Reshaping a nanobody against a YdhG-like domain-containing protein

The surface covered by this nanobody consisted mostly of loops, with short stretches of helix, on a YdhG-like domain-containing protein from a Tissierellia bacterium. It combined nonpolar side chains, several acidic residues and exposed backbone, including a segment near the end of the chain.

The target sequence, which may represent one domain of the protein, was: MKSNVDNYLEQNPRWKEIIIALRELLKPLDLAETISGGDISYTYQGRDVATIESLSRHVSLVFSKGVLLEDTDSVLEEPENGSIINRQLSFTTTEAVADRAEVIADFFDQAIELEKDGVKSVTEPDD

The starting nanobody sequence was: QVQLVETGGGLVQAGGSLRLSCAASGNTSGITLMGWYRQAPGKQRELVAAILNDGDMLYADSVQGRFTISRDNAKNAVYLQMNSLTPEDTAVYFCNARSPSSRGRLGNHYYWGQGTQVTVSS

Structure prediction before any mutation:
């Protein structure tokens, strides 16, 4: 009866309430939720859309192609690891999740549309 | 501020080619991504191709293998070579550029061109 994500929450009690709040926002979306690489992964038809990462000081919601999202309120953060393509939102409270619910939904709508369009990196096109 | 000017649109027969150009002017030193979006009548604007400041290129599945994005850093320009065009490629094509906001690593400024019409006849 317990999912792998339920087990993940039991192993990460510090951020459990924030992660639950995020999962509730994402529940109506057409995404698969799994554990991948020690994080909660959201995919559209097998393609990475976002992850929830539990860190020492916060929870991060990381958009795998975040640089392509239109961020009119300028709220997406560049990750510390220097990724050019990932963008994230950081949370330390459930109130922050609730306050950003509409922005989160908009970013996911955009991110899902990118995957419906099959947007992907091409490392070496032949000329 | 950054200004974007698209050129190269027009009418072309199916199977033909067009090359779009987008020149950026103004404070361009911070641009981290340039790309092309398109919007067909009755549809939402969709990403066609983007090129990142590390040179990585991304394409929508519908154009992969037919379209090539490239950049000339000396001219602050991005190009879209469109080959094997079909009527489904008919749309207004918009150049887009992004740079970091004045808030450090938080957020981006977004710049859009006015768009250039591409019409592919059968």
């Amino acid at each position: 009866m317990k999912s792998n994500v339920d087990n993940y929450l039991e192993q990460n009690p510090r951020w459990k309430e924030i992660i639950i709040a995020l999962r509730e926002l994402l529940k109506p979306l057409d995404l698969a939720e799994t554990i991948s690489g020690g994080d909660i992964s959201y995919t559209y038809q097998g393609r990475d859309v976002a992850t929830i990462e539990s860190l020492s000081r916060h929870v991060s919601l990381v958009f795998s192609k975040g640089v392509l999202l239109e961020d009119t309120d300028s709220v997406l953060e560049e990750p510390e690891n220097g990724s050019i393509i990932n963008r994230q939102l950081s949370f330390t409270t459930t109130e922050a999740v609730a306050d950003r619910a509409e922005v989160i939904a908009d970013f996911f709508d955009q991110a899902i549309e990118l995957e419906k369009d099959g947007v992907k990196s091409v490392t070496e096109p032949d000329d | 501020q950054v200004q974007l000017v698209e050129t190269g649109g027009g009418l072309v027969q199916a199977g033909g080619s067009l090359r779009l150009s987008c020149a950026a002017s103004g404070n361009t030193s911070g641009i981290t991504l340039m790309g092309w979006y398109r919007q067909a009548p009755g549809k939402q604007r969709e990403l066609v191709a983007a090129i990142l400041n590390d040179g990585d290129m991304l394409y929508a599945d519908s154009v992969q293998g037919r379209f090539t994005i490239s950049r000339d850093n000396a001219k602050n320009a991005v190009y879209l070579q469109m080959n094997s065009l079909t009527p489904e490629d008919t749309a207004v094509y918009f150049c887009n550029a992004r740079s970091p906001s004045s808030r450090g690593r938080l957020g981006n400024h977004y710049y859009w061109g006015q768009g250039t019409q591409v019409t592919v006849s059968s």

Residues are numbered sequentially along each chain, without an antibody numbering scheme. All structures and outcomes here were computed predictions, and none was measured in a laboratory.

In the starting model, the binder's second complementarity-determining region (CDR2) and nearby framework lay along target residues Asp117 to Val122, and CDR2 also touched target Ile84. CDR1 reached target Val67, while CDR3 followed the target from Val67 to Glu80. Each variant was made from, and compared with, the best design up to that point, called the parent sequence.

The first variant changed leucine 33 to glutamine in CDR1, and it was a far poorer predicted binder. Leu33 had rested against target Val67, whereas the variant could not be placed reliably on the target. Glutamine is similar in size to leucine but ends in a polar amide, which probably found no suitable partner beside the valine.

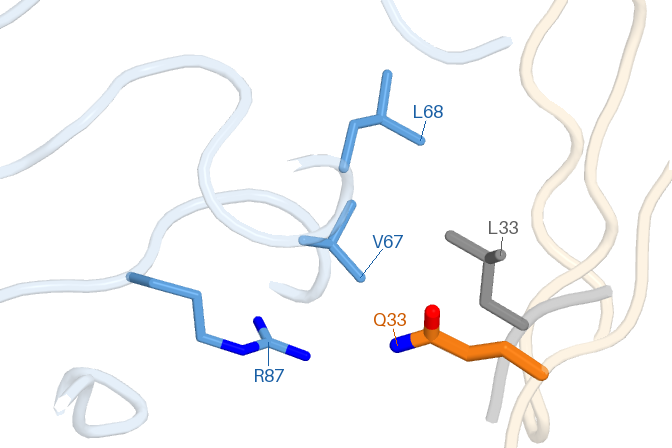
Leucine 33 to glutamine near target Val67, Leu68 and Arg87, with the old side chain gray, the new one orange and target residues blue. Throughout, dashed lines are the polar contacts of just the one model drawn; the discussion ignores those that don't recur across predictions.

Leucine 58 to lysine in CDR2 was combined with arginine 103 to leucine in CDR3. The modelled interface deteriorated severely, leaving no dependable binding arrangement. Binder Leu58 had lain against target Val119, Lys120 and Ser121, while Arg103 had made no lasting contact. A positive charge in a packed site near a target lysine was the likelier cause, although the edits were not separated.

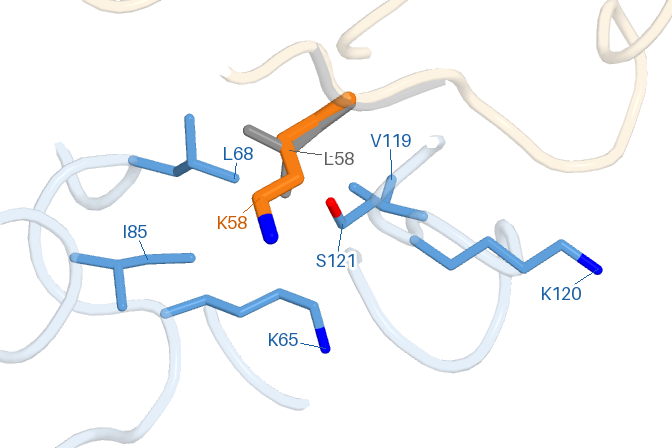
Leucine 58 to lysine, overlaid on the parent's pose, among target Lys65, Leu68, Ile85 and Val119 to Ser121.

Leucine 58 to lysine was then paired with tyrosine 110 to phenylalanine in CDR3. This variant scored far below the parent sequence, and its position on the target was uncertain. Binder Tyr110 had packed along target Leu69, Glu70 and Asp71 and hydrogen-bonded to the backbone of Leu69 and Asp71. Phenylalanine keeps the ring but lacks the hydroxyl needed for such bonds. The lysine, shared with the previous variant, might nevertheless have accounted for the whole loss.

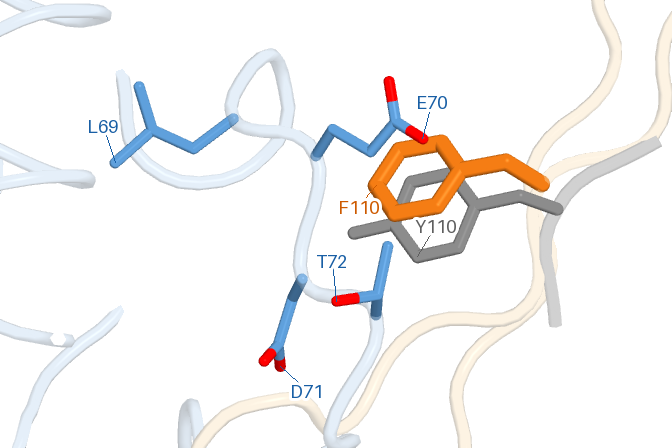
Tyrosine 110 to phenylalanine, overlaid on the parent's pose, beside target Leu69 to Thr72.

Another variant carried aspartate 54 to tyrosine and methionine 57 to aspartate in CDR2, together with tyrosine 110 to asparagine. The predicted effect was strongly negative, and no trustworthy complex emerged. In the parent, binder Asp54 had touched target Ile84, and Met57 had formed a backbone hydrogen bond with target Val122. Added bulk at 54, a charge beside the valine or removal of the ring at 110 could each have contributed.

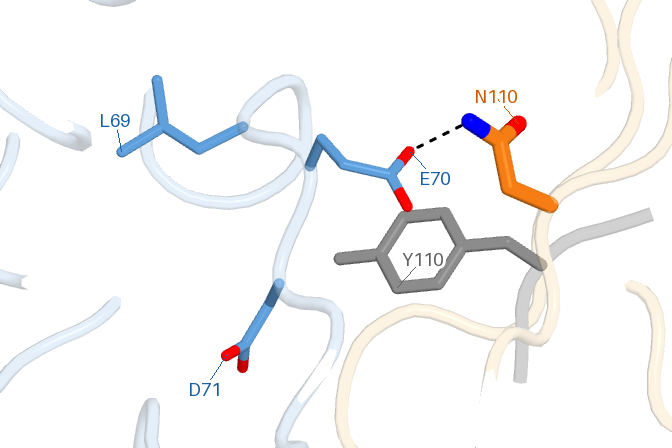
Tyrosine 110 to asparagine beside target Leu69, Glu70 and Asp71.

With arginine 98 to lysine in CDR3, the variant scored about level with the parent sequence, which was retained. Binder Arg98 had hydrogen-bonded to the backbone of target Val67, Leu68 and Leu69 and leaned on Leu68. Lys98 lost those bonds but packed against Val67 and Leu68. A long, positively charged side chain therefore seemed sufficient, even without arginine's particular bonding pattern.

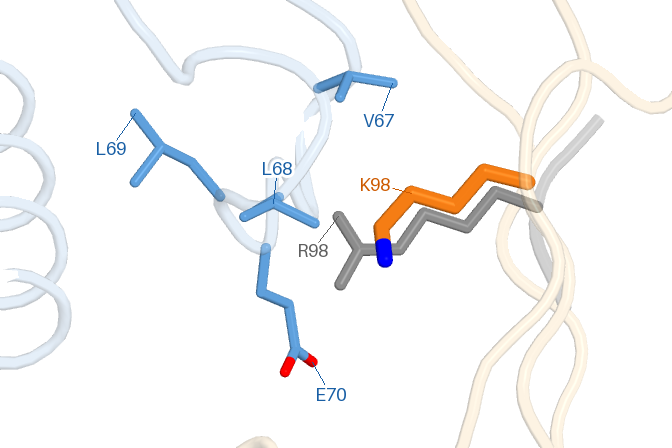
Arginine 98 to lysine beside target Val67 to Glu70.

Changing leucine 52 to glutamine in CDR2 produced a much poorer predicted binder. Leu52 had sat against target Ile84, a pairing of branched hydrocarbon side chains, and the variant had no well-defined placement. As at position 33, the amide probably paid a cost for leaving water without gaining hydrogen bonds in return.

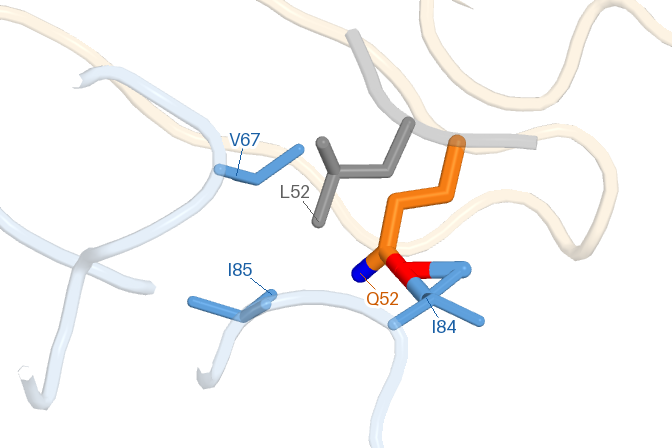
Leucine 52 to glutamine near target Val67, Ile84 and Ile85.

When tyrosine 110 to arginine was tried alone, the modelled interface deteriorated. Arg110 touched target Glu70 and formed a salt bridge with it, but gave up the tyrosine's packing and backbone hydrogen bonds at Leu69 and Asp71. Elsewhere, binder Leu58 gained contact with target Ile85, and binder Leu47 lost target Leu114. A salt bridge, which must compete with water, apparently did not make up for the ring's close fit to the loop.

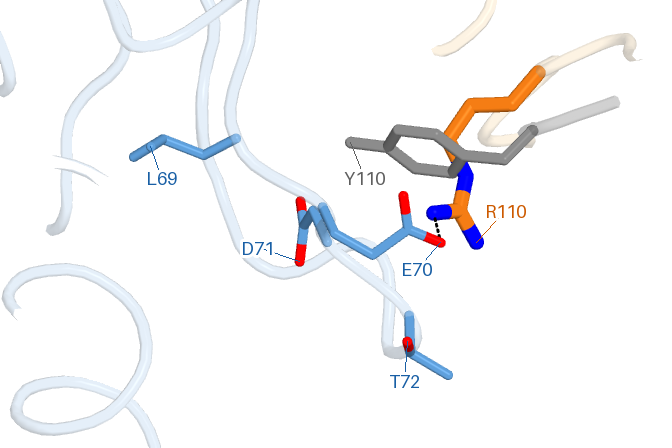
Tyrosine 110 to arginine beside target Leu69, Glu70, Asp71 and Thr72.

Leucine 52 to phenylalanine scored far below the parent sequence. Where binder Leu52 had met target Ile84, the prediction no longer settled on a reliable arrangement. Because phenylalanine is also nonpolar, hydrophobicity alone was evidently insufficient. Together with the glutamine result, this suggested a site that needed both leucine's chemistry and its compact, branched shape.

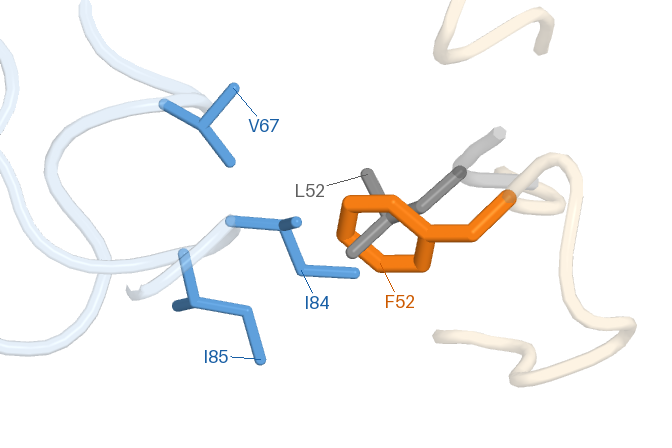
Leucine 52 to phenylalanine near target Val67, Ile84 and Ile85.

The predicted effect of asparagine 108 to tyrosine in CDR3 was roughly neutral, and the edit was not kept. The backbone of binder Asn108 had hydrogen-bonded to target Ser74. Tyr108 instead packed against and hydrogen-bonded to target Arg87, while binder Tyr110 stopped packing on target Leu69. The new contacts seemed merely to offset the old ones.

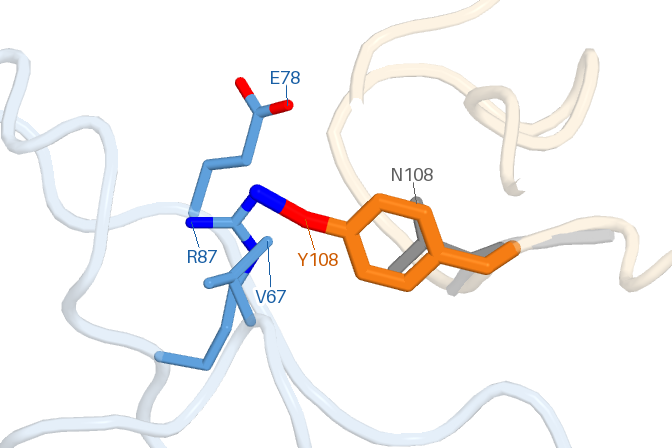
Asparagine 108 to tyrosine near target Val67, Glu78 and Arg87.

Leucine 58 to phenylalanine gave a better predicted binder and became the parent sequence. Phe58 preserved the leucine's contacts with target Val119, Lys120 and Ser121 and also reached Leu68 and Ile85, although binder Arg105 ceased to pack on target Glu78. The larger ring probably filled nonpolar space between separate segments of the target chain. The same substitution had been damaging at position 52, so its value depended on the surroundings.

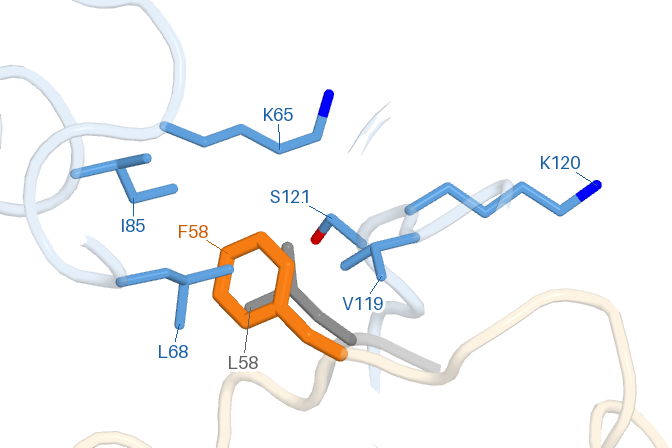
Leucine 58 to phenylalanine among target Lys65, Leu68, Ile85, Val119, Lys120 and Ser121.

On this new parent, leucine 52 to arginine was combined with glycine 55 to aspartate, both in CDR2. The predicted effect was sharply negative, with no credible placement of the binder. Gly55 had no persistent target contact, though replacing a glycine can strain a turn. Arginine brought length and charge to the site where Leu52 had met target Ile84. That mismatch agreed with the earlier results at 52, but was not tested by itself.

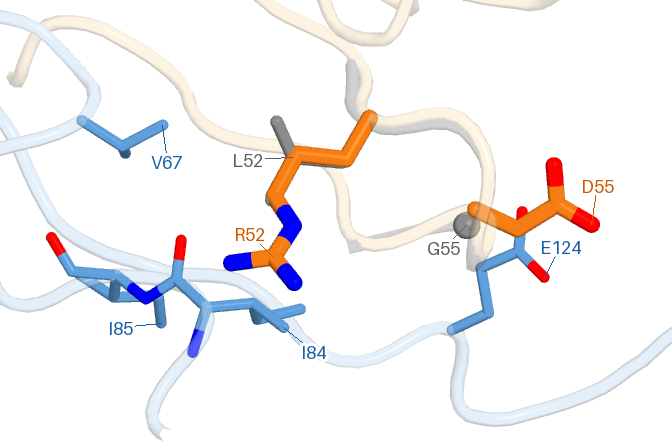
Leucine 52 to arginine and glycine 55 to aspartate, overlaid on the parent's pose, near target Val67, Ile84, Ile85 and Glu124.

Aspartate 56 to threonine and methionine 57 to isoleucine were introduced together in CDR2. The modelled interface improved greatly, and both edits passed into the parent sequence. Binder Asp56 had only grazed target Ile85 and Val122, and Thr56 similarly grazed Ile85 and Ser121. Ile57 kept the methionine's packing and backbone hydrogen bond with Val122. These nearly unchanged contacts did not explain the gain. Both new residues branch at the beta carbon and may have steadied an extended backbone, and removing a charge may have helped, but neither edit could be credited alone.

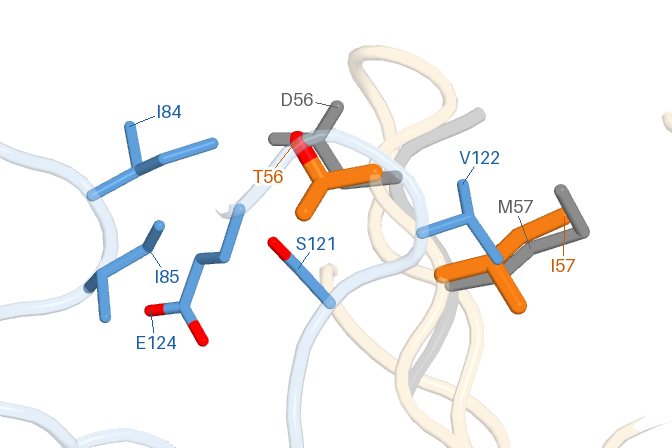
Methionine 57 to isoleucine and aspartate 56 to threonine near target Ile84, Ile85, Ser121, Val122 and Glu124.

A variant with leucine 33 to tyrosine and leucine 106 to proline, the latter in CDR3, was a comparable predicted binder and was set aside. Tyr33 packed against target Leu68 in place of Val67. Pro106 lost the leucine's contact with target Glu77, and binder Phe58 lost a contact with target Lys65 that it had in the parent. Unlike glutamine, tyrosine offers a broad nonpolar face, which may explain why position 33 accepted it.

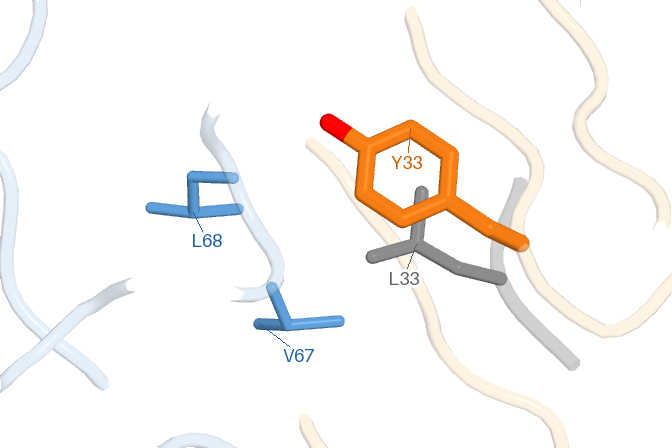
Leucine 33 to tyrosine beside target Val67 and Leu68.

Glycine 107 to lysine in CDR3 left the modelled interface about as good as before, so the parent stood. The backbone hydrogen bond between binder Gly107 and target Leu76 disappeared, and Lys107 only brushed target Ser74. That bond apparently contributed little.

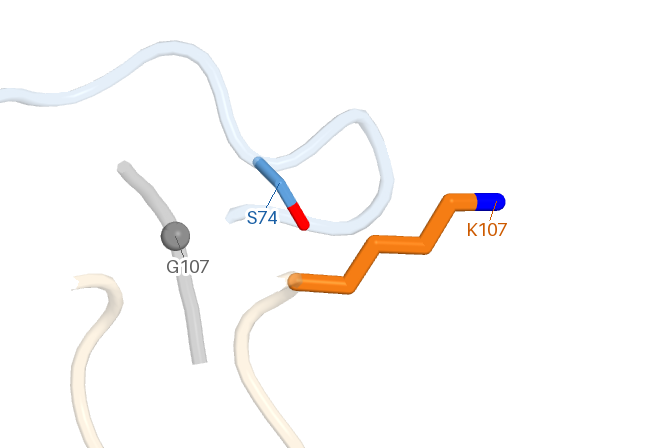
Glycine 107 to lysine near target Ser74, with the parent overlaid on the variant's pose.

Arginine 105 to glycine, also in CDR3, scored on a par with the parent sequence and was not adopted. Binder Arg105 had shared a backbone hydrogen bond with target Glu78, whereas Gly105 made no regular contact. Losing both the bond and a large side chain without penalty suggested that this stretch was peripheral.

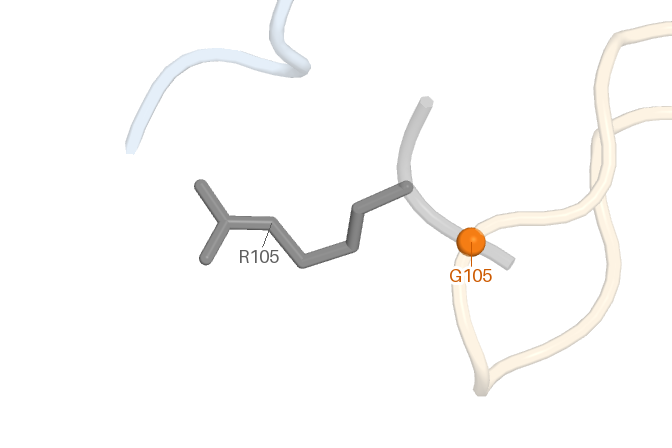
Arginine 105 to glycine, with the parent overlaid on the variant's pose and no target residue near enough to draw.

Combining arginine 98 to aspartate with leucine 106 to valine yielded a far poorer predicted binder that could not be positioned with confidence. Binder Arg98 had hydrogen-bonded to the backbone of target Val67 and Leu69, and Leu106 had touched Glu77. Since proline had been tolerated at 106, suspicion fell on the aspartate. It is short and negative, unlike arginine or lysine, and cannot donate hydrogen bonds to backbone carbonyls. Its role was not isolated, however.

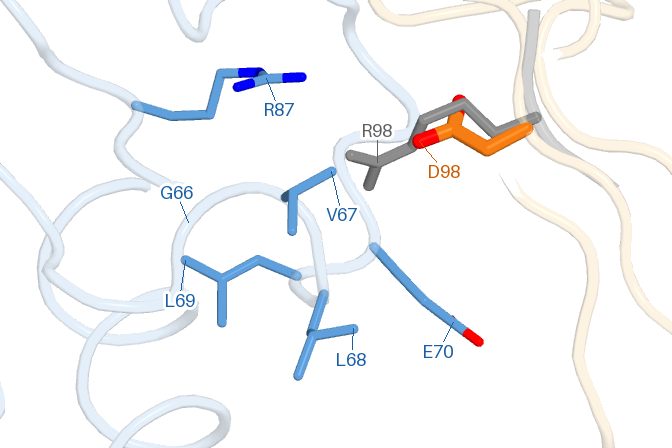
Arginine 98 to aspartate, overlaid on the parent's pose, near target Gly66 to Glu70 and Arg87.

Glycine 104 to threonine in CDR3 had no appreciable predicted effect, and the parent sequence was unchanged. Neither residue maintained contact with the target, so the added side chain probably remained in solvent.

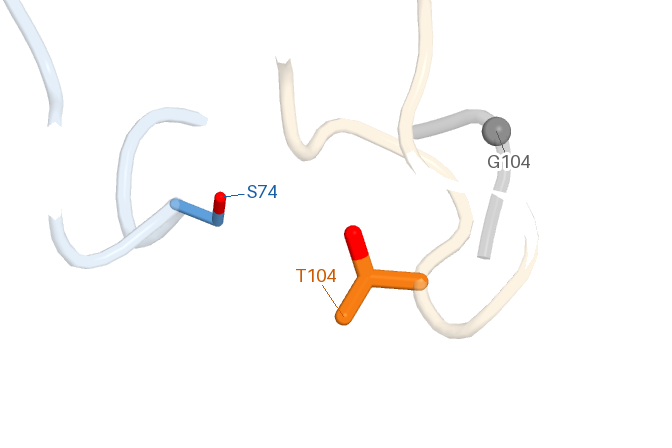
Glycine 104 to threonine near target Ser74, with the parent overlaid on the variant's pose.

Proline 100 to leucine, serine 102 to threonine and leucine 106 to glutamate were made together in CDR3. This variant scored above the parent sequence and replaced it. Neither Pro100 nor Ser102 had steadily contacted the target, but Leu100 lightly touched target Val67 and Arg87, and Thr102 packed against Glu78. Glu106 gave up the leucine's contact with Glu77. The loop may have settled into a more favorable shape, although the contribution of each edit was unknown.

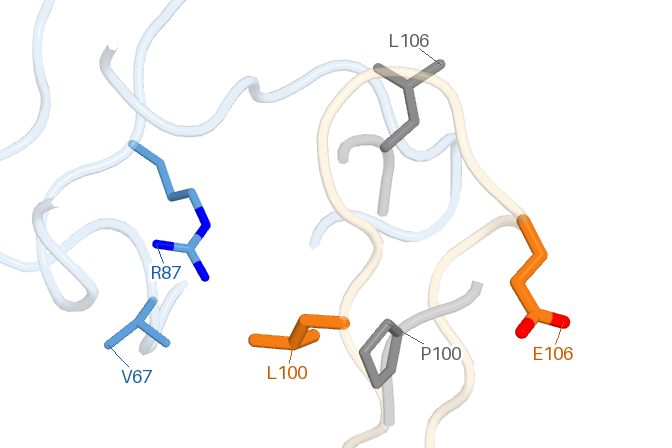
Leucine 106 to glutamate and proline 100 to leucine, with target Val67 and Arg87 drawn and the parent overlaid on the variant's pose.

That variant was the best design overall, a far better predicted binder than the starting nanobody, with a confidently modelled interface. It carried Thr56, Ile57 and Phe58 in CDR2, and Leu100, Thr102 and Glu106 in CDR3.

Its sequence was: QVQLVETGGGLVQAGGSLRLSCAASGNTSGITLMGWYRQAPGKQRELVAAILNDGTIFYADSVQGRFTISRDNAKNAVYLQMNSLTPEDTAVYFCNARSLSTRGREGNHYYWGQGTQVTVSS

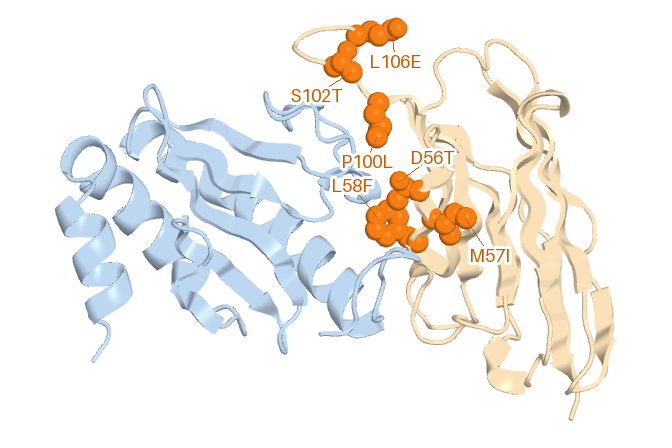
The whole final complex, with the target pale blue, the binder pale orange and side chains that differ from the start as orange spheres.

The predictions favored a binder that covered the target's nonpolar residues with closely fitted side chains while pairing with its exposed backbone. Binder position 52 did best with leucine against target Val67 and Ile84. Position 58 preferred phenylalanine, which spanned target Lys65, Leu68, Ile85 and Val119 to Ser121. Beside it, threonine 56 and isoleucine 57 were favored as a pair. Binder Ile57, Tyr59 and Asp61 made backbone hydrogen bonds with target Val122, Lys120 and Asp117, respectively, and framework Leu47 covered Leu68 and Val119, though positions 47, 59 and 61 were never varied.

Along target Val67 to Thr72, the predictions favored leucine or tyrosine at binder position 33, a long positive side chain at 98 and tyrosine at 110. Positions 104 to 108 were more permissive, and leucine 100, threonine 102 and glutamate 106 were favored as a group. The clearest edits to avoid were glutamine at 33 or 52, phenylalanine at 52 and arginine at 110. Arginine at 52, lysine at 58 and aspartate at 98 also appeared unfavorable, although each was seen only alongside other edits.